Mutating a minibinder against ribonuclease P subunit p14

The target is ribonuclease P protein subunit p14 isoform X2 from Scomber, or possibly one domain of it: MKSDNKKDEPAVFKRVVSKNASPYNYMKVSLVLEDESTRLTAIELKQFIITGLKSLYGEVGAALSFDLLKYDEDTLTAFLRVSSRGLVKLWSSLTLLGFYQNQACAFRVLQVSPFLLALTGNSRDLQLD

The starting binder has 90 residues: GEIEEIRELLEKIKERIGEEFEEELSIVEWTFERYVKLRDSGEDSEEAFKTFKTFTDVLEDFAKNFEENSDDEEITELLEELFEILEEMQ

The two are predicted to dock like this:
């Protein structure tokens, strides 16, 4: 007799939460180095990012889990996945990294999204036609 | 082996997939090939294991996104075949 209205629409709430609830955020970044001939392997890149996390947030930051989804060694461009709670920590750490093996560097954060498709050039939602 | 079968399936999907999915598929391919490289080197088995789990996660996400946005039965069958091989590897 009472509270039937809330139970009648549980699928709508589940659908909305499912579409908009992402435990992850994705980042497309590139590393720019003073010496353009310097290359990093995927392992070296990941370790370098961990040093930034450790420098800014200590051992708790060094334990922050993030995943390398794609990395181009020629352009030093990487796709990263991180928990949504860890996004600010990862982003801040990338911004503060200024030296790699005694040469100046900078990460450029090219794109950030809770949706992987937005980083991969899916334009269905953005097309005007 | 299983590695070559996975490569062949991914290539078949790549040849049929629309431009909208090409970069997401490249993430699937990159994580798989990174896993193979790490496994073959033998230097970091923990990272190899993590990379395999990442590969399967992004493949599952790709498949879900594809099914929501396409009805291509041939790609769906290729994905099913791919998941069957992966179950045998685990």
């Amino acid at each position: 007799m009472k509270s039937d209205n809330k139970k009648d629409e549980p699928a709508v709430f589940k659908r909305v939460v499912s579409k908009n609830a992402s435990p992850y955020n994705y980042m497309k970044v590139s590393l720019v180095l003073e010496d353009e001939s310097t290359r990093l392997t995927a392992i070296e890149l990941k370790q370098f990012i961990i040093t930034g996390l450790k420098s800014l947030y200590g051992e708790v930051g060094a334990a922050l889990s993030f995943d390398l989804l794609k990395y181009d060694e020629d352009t030093l461009t990487a796709f990263l996945r991180v928990s949504s709670r860890g996004l600010v920590k990862l982003w801040s750490s990338l911004t503060l990294l200024g030296f790699y093996q005694n040469q100046a560097c900078a990460f450029r954060v090219l794109q950030v999204s809770p949706f992987l498709l937005a980083l991969t050039g899916n334009s269905r939602d953005l097309q005007l036609d | 082996g299983e590695i070559e079968e996975i490569r062949e399936l991914l290539e078949k999907i790549k040849e049929r997939i629309g431009e909208e999915f090409e970069e997401e598929l490249s993430i699937v391919e990159w994580t798989f090939e990174r896993y193979v490289k790490l496994r073959d080197s033998g230097e970091d088995s923990e990272e190899a294991f993590k990379t395999f789990k990442t590969f399967t996660d992004v493949l599952e996400d790709f498949a879900k996104n594809f099914e929501e946005n396409s009805d291509d039965e041939e790609i769906t069958e290729l994905l099913e075949e791919l998941f069957e091989i992966l179950e045998e590897m685990q």

The site combines target strands, carrying Leu69, Lys70 and Arg81, with helical residues including Leu116, Leu117 and Thr120. The binder meets it mainly with its second and third helices. Nothing here has been measured: all structures and changes in binding are computed. Each trial mutates the parent sequence, meaning the best binder so far, and is compared with it.

Trial 1, Glu20→Tyr/Trp30→Gln, gives a large predicted loss. In the parent sequence, loop residue Glu20 rests against target Arg124, while Trp30 in helix 2 covers target Ala42 and Leu68 through Tyr71, and hydrogen-bonds to the Tyr71 backbone. The variant cannot be placed reliably. Losing the broad indole ring is a plausible cause, but either mutation could contribute.

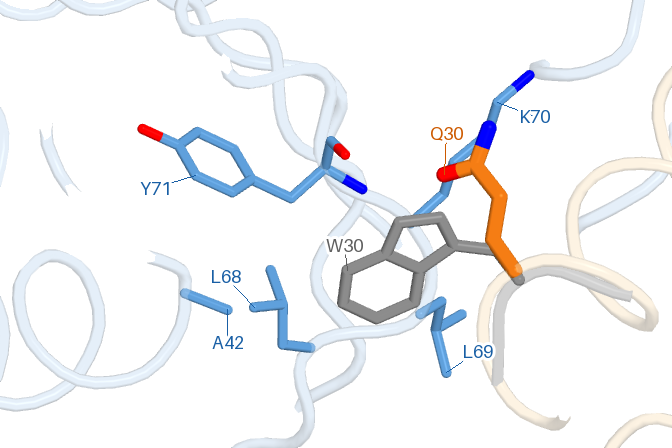
Trp30→Gln overlaid on the earlier pose near target Ala42 and Leu68 through Tyr71, with the old side chain gray, the new one orange and target residues blue. Throughout, dashed lines are the polar contacts of just the one model drawn; the text follows the consensus of the predictions, so the two can differ.

Trial 2 makes Trp30→Met alone, and computed binding goes down sharply. Again no dependable pose emerges. Methionine is hydrophobic, but like glutamine it lacks a flat ring, suggesting that this strand surface suits tryptophan's size and shape.

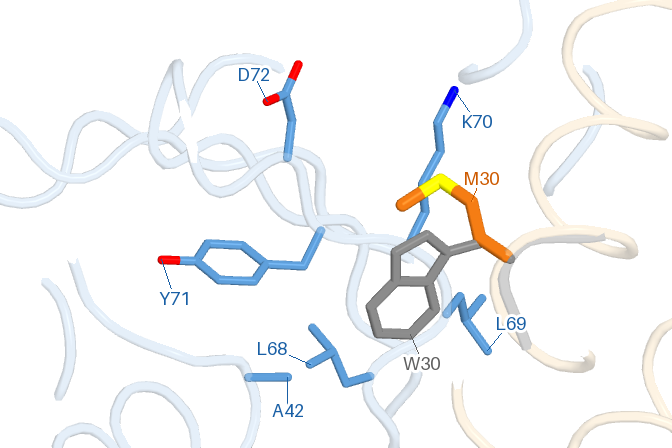
Trp30→Met overlaid on the earlier pose, beside target Ala42 and Leu68 through Asp72.

Trial 3, Asn65→Glu, gives a large predicted gain. Asn65, in helix 3, touches only target Leu117. Glutamate lies against target Phe115, Leu116 and Leu117 and hydrogen-bonds to the backbone of both leucines. They begin a helix, where exposed backbone NH groups would suit a negative carboxylate. The binder shifts, bringing its Glu24 and Phe62 onto target Leu116 while its Glu47 loses a salt bridge to target Lys46. Glu65 is carried forward.

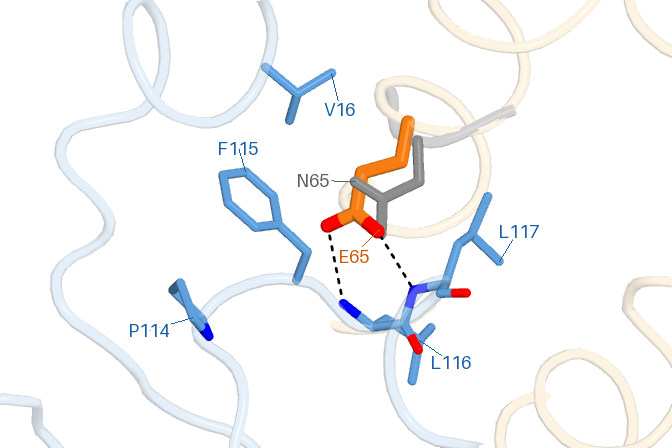
Asn65→Glu beside target Phe115, Leu116 and Leu117, with the old binder overlaid on the new pose.

In trial 4, Glu23→Asp/Val58→Ile is computed to be strongly unfavorable. Glu23, in helix 2, forms a salt bridge with target Lys28 and touches target Phe79 and Thr120; the shorter aspartate keeps only Thr120. In helix 3, Ile58 retains target Leu69 and adds Tyr26 as the binder moves. The lost reach at position 23 may be responsible, though neither mutation is tested alone.

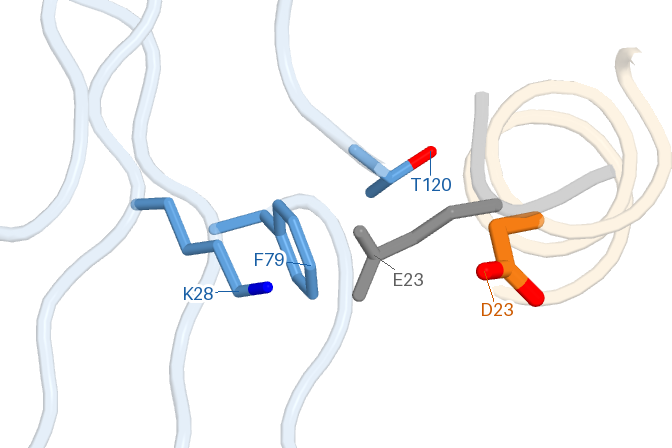
Glu23→Asp with target Lys28, Phe79 and Thr120.

Trial 5, Thr54→Asn/Glu65→Tyr, underperforms in silico by a wide margin. Thr54 in helix 3 only grazes target Asp67, Leu69 and Arg81, whereas asparagine sits against the first two and hydrogen-bonds to the third. In the altered pose, however, Tyr65 touches only target Leu117. Losing both of glutamate's backbone hydrogen bonds probably outweighs the added contacts.

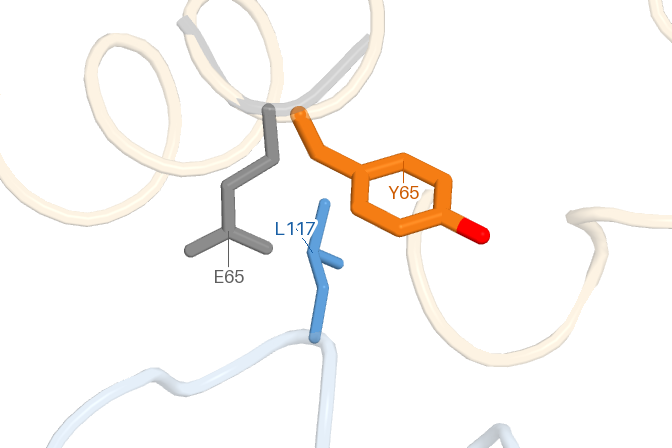
Glu65→Tyr beside target Leu117, with the old binder overlaid on the new pose.

With Lys64→Arg/Glu65→Arg in trial 6, computed binding goes down steeply. Lys64 has no lasting target contact, and Arg64 merely brushes target Val16, Val17 and Lys19. Arg65 keeps only target Leu117, and its positive charge should be a poor match for the start of a helix. The binder repositions and its Glu60 pairs with target Lys19, apparently too little to compensate.

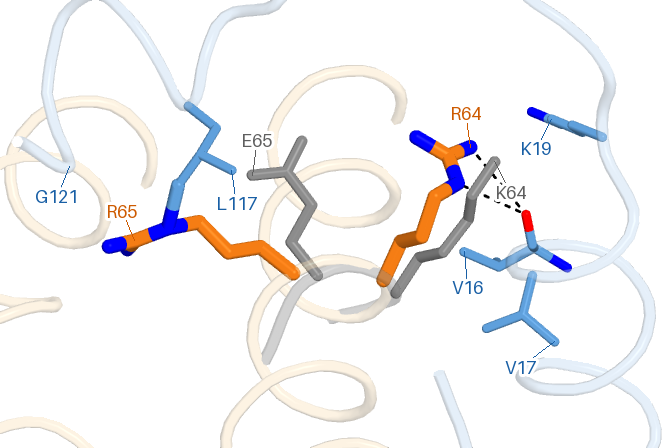
Lys64→Arg/Glu65→Arg near target Val16, Val17, Lys19 and Leu117, with the old binder overlaid on the new pose.

Trial 7, Glu65→Gly, brings a large predicted loss. Without a side chain, position 65 loses its hydrogen bonds to the target and scarcely reaches target Leu117, and the pose changes. This single mutation supports the idea that removing glutamate also hurts the previous two variants.

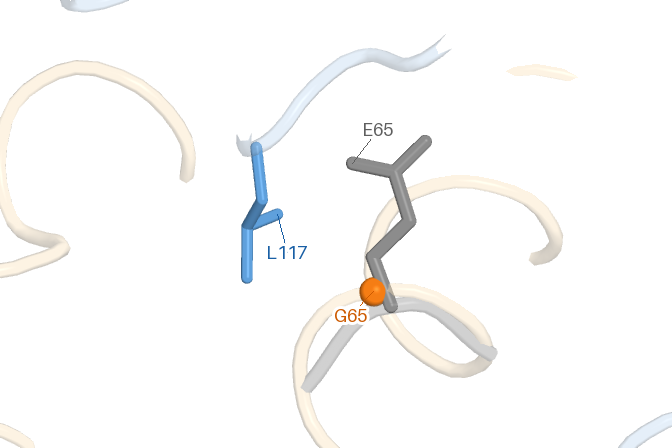
Glu65→Gly beside target Leu117, with the old binder overlaid on the new pose.

Trial 8, Thr54→Val/Glu68→Gln, outperforms the parent sequence in silico. Valine replaces threonine's hydroxyl with a methyl and settles against target Asp67. Further along helix 3, position 68 loses its charge and trades glancing contacts with target Lys19 and Gln127 for equally faint ones with Leu128 and Asp129. As the binder moves, its Asn69 meets target Leu126 and its Glu23 leaves target Thr120. Closer packing or less repulsion near Asp129 might help, but the credit cannot be divided. Both mutations join Glu65 in the parent sequence.

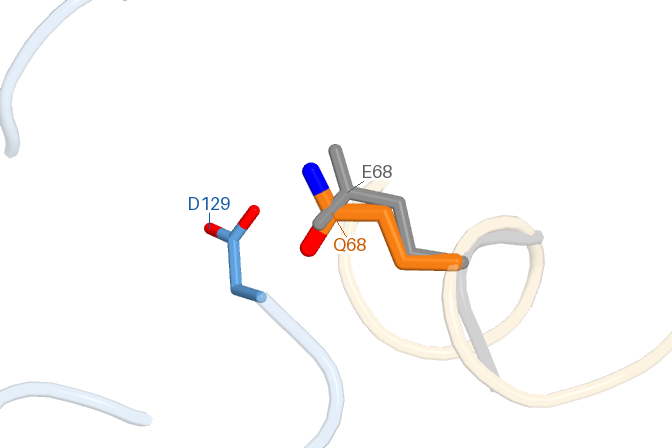
Glu68→Gln near target Asp129, with the old binder overlaid on the new pose.

In trial 9, Phe62→Gln/Glu80→Asp is computed to be highly unfavorable. Phe62, in helix 3, lies against target Leu116 and Leu117, while Glu80 in helix 4 has no consistent partner on the target. The variant's placement is uncertain, but removing an aromatic ring from two leucines is the likelier cause.

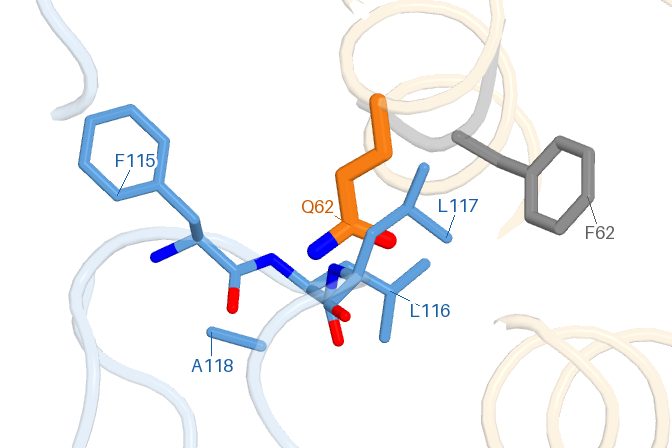
Phe62→Gln overlaid on the earlier pose, beside target Phe115 through Ala118.

Trial 10, Lys64→Arg/Glu80→Ser, leaves computed binding about level. Lys64 now touches target Val17, a contact that arginine gives up, and position 80 stays off the interface. Binder Glu23 regains target Thr120. Neither mutation is kept.

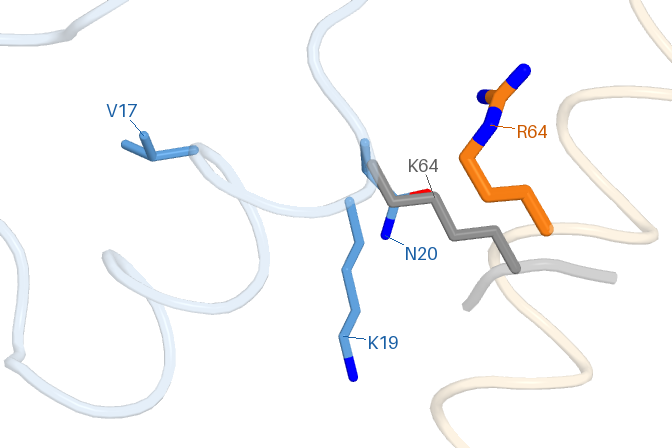
Lys64→Arg near target Val17, Lys19 and Asn20.

Glu20→Gln, in trial 11, is computed to be roughly neutral. The loop loses its salt bridge with target Arg124, while the uncharged glutamine leans on target Leu128. Either that bridge contributes little or the new packing offsets its loss.

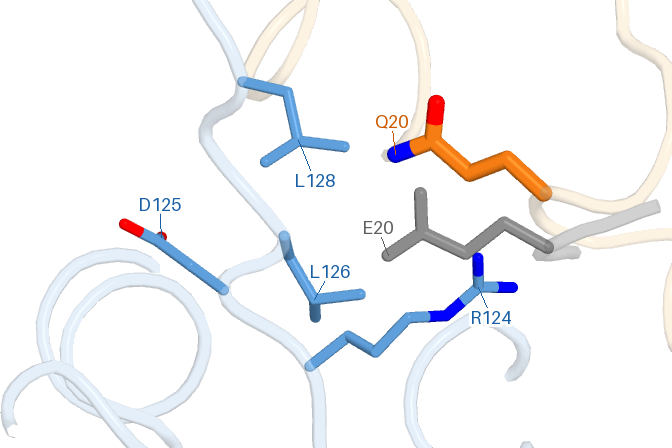
Glu20→Gln with target Arg124, Asp125, Leu126 and Leu128.

Trial 12 makes Lys64→Arg alone, with little predicted change. The contact with target Val17 disappears again, so it seems dispensable.

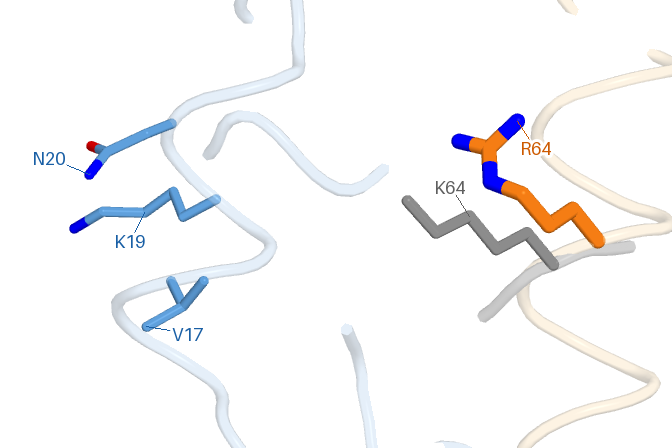
Lys64→Arg alongside target Val17, Lys19 and Asn20.

With Glu65→Ser in trial 13, computed binding goes far down. Serine still touches target Leu117, but appears too short to reproduce glutamate's hydrogen bonds or its contacts with target Phe115 and Leu116. The binder also moves, taking its Asn69 off target Leu126.

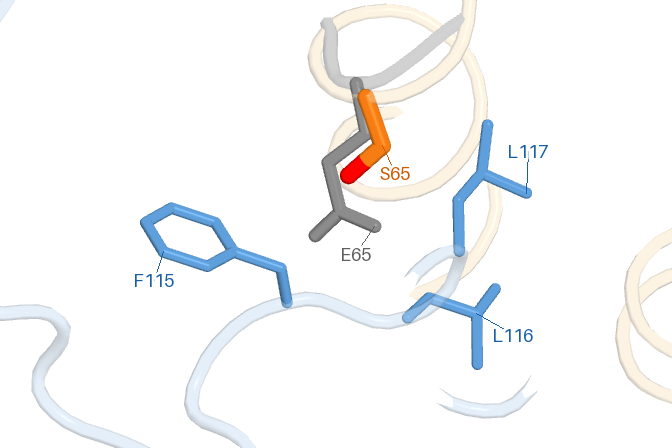
Glu65→Ser beside target Phe115, Leu116 and Leu117, with the old binder overlaid on the new pose.

Trial 14, Asp57→Glu, performs much like the parent sequence in silico. Either acid forms a salt bridge from helix 3 to target Arg81, whose flexible side chain may accommodate the extra length.

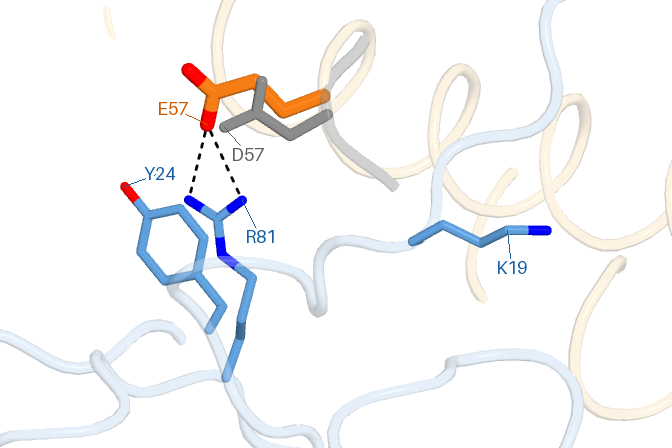
Asp57→Glu with target Lys19, Tyr24 and Arg81.

Trial 15, Glu60→Met/Phe62→Thr, produces a large predicted loss. Glu60 only skims target Val17, whereas Phe62 covers target Leu116 and Leu117. There is no trustworthy pose from which to read new contacts. Both variants that put a smaller, polar residue at position 62 fare poorly, which implicates the ring, although each carries a second mutation.

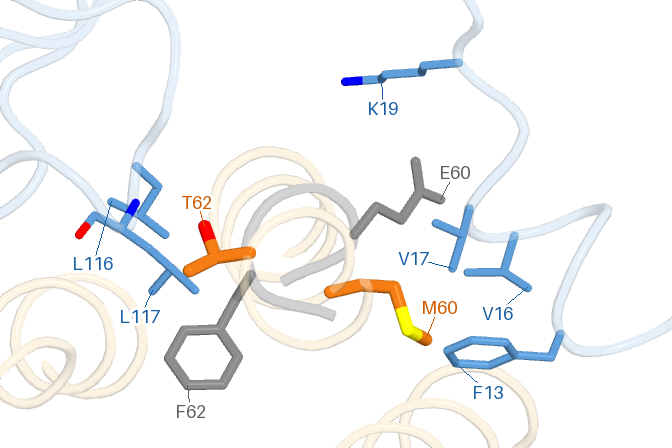
Glu60→Met/Phe62→Thr overlaid on the earlier pose, near target Val16, Val17, Leu116 and Leu117.

In trial 16, Thr76→Ile/Leu82→Val makes little difference to computed binding. Both positions are in helix 4, and neither holds a target contact before or after.

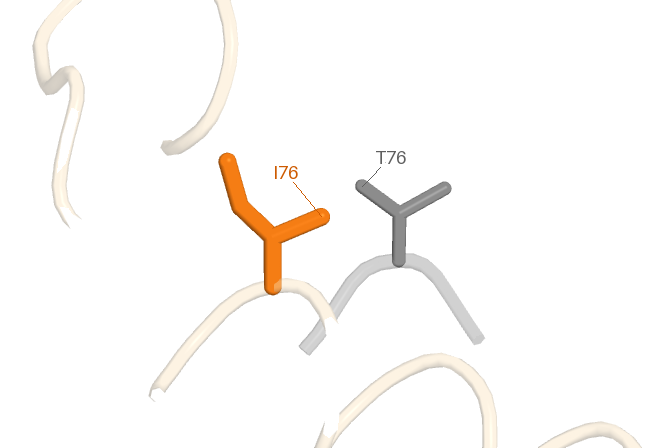
Thr76→Ile, with no target residue near enough to show.

Trial 17, Glu80→Ser/Glu81→Arg, is predicted to be about neutral. Helix 4 loses two negative charges and gains a positive one, presumably with little effect because neither position engages the target in either design.

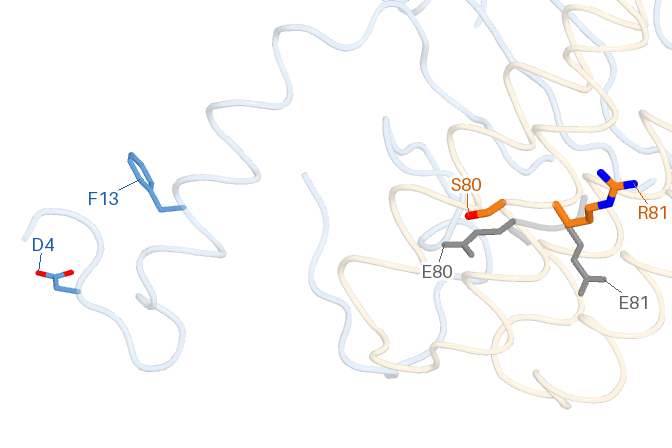
Glu80→Ser/Glu81→Arg with target Asp4 and Phe13.

Trial 18 combines Asp57→Glu/Lys64→Arg, and computed binding holds roughly steady. As with the separate mutations, the salt bridge to target Arg81 survives and the contact with target Val17 goes. The parent sequence is retained.

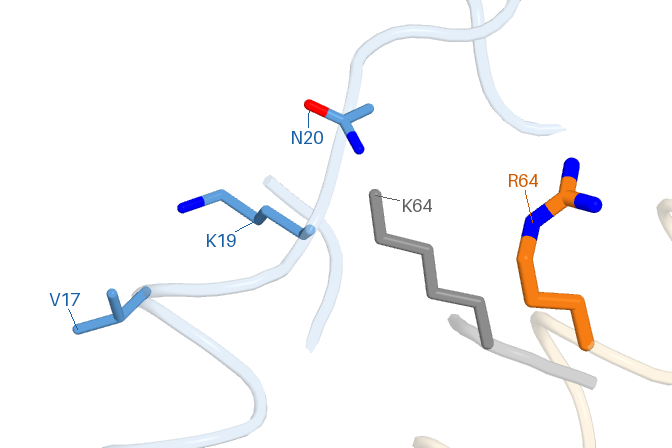
Lys64→Arg beside target Val17, Lys19 and Asn20.

The best design is that of trial 8, carrying Thr54→Val/Asn65→Glu/Glu68→Gln. It far outperforms the start in silico, and its interface is predicted with confidence.

Its sequence is: GEIEEIRELLEKIKERIGEEFEEELSIVEWTFERYVKLRDSGEDSEEAFKTFKVFTDVLEDFAKEFEQNSDDEEITELLEELFEILEEMQ

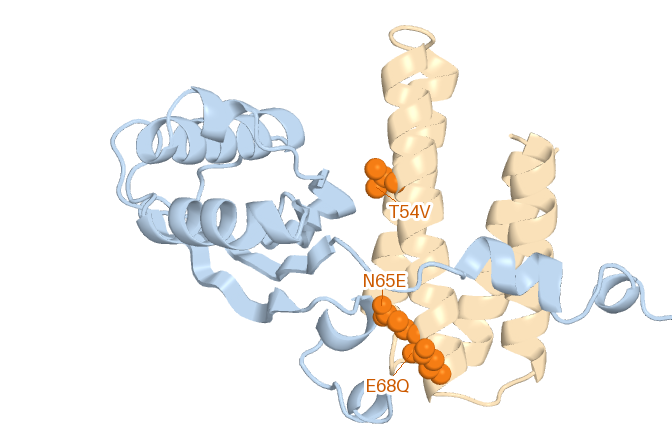
The final complex, with the target pale blue, the binder pale orange and side chains that differ from the start as orange spheres.

Against this target, the predictions most clearly favor glutamate at binder position 65, reaching the backbone of target Leu116 and Leu117. Asparagine, serine and glycine all do much worse there, as do the double mutants containing tyrosine or arginine. They also favor Trp30 over target Leu69 and Lys70. Evidence from paired mutations supports an aromatic Phe62 against target Leu116 and Leu117, a Glu23 long enough to reach target Lys28, and Val54 together with Gln68.

Either acid serves at binder position 57, opposite target Arg81. Gln20, Arg64 and several changes in helix 4 are tolerated without predicted benefit. The changes to avoid are replacing Glu65, trading Trp30 for a smaller flexible side chain and, probably, making position 62 polar or shortening Glu23.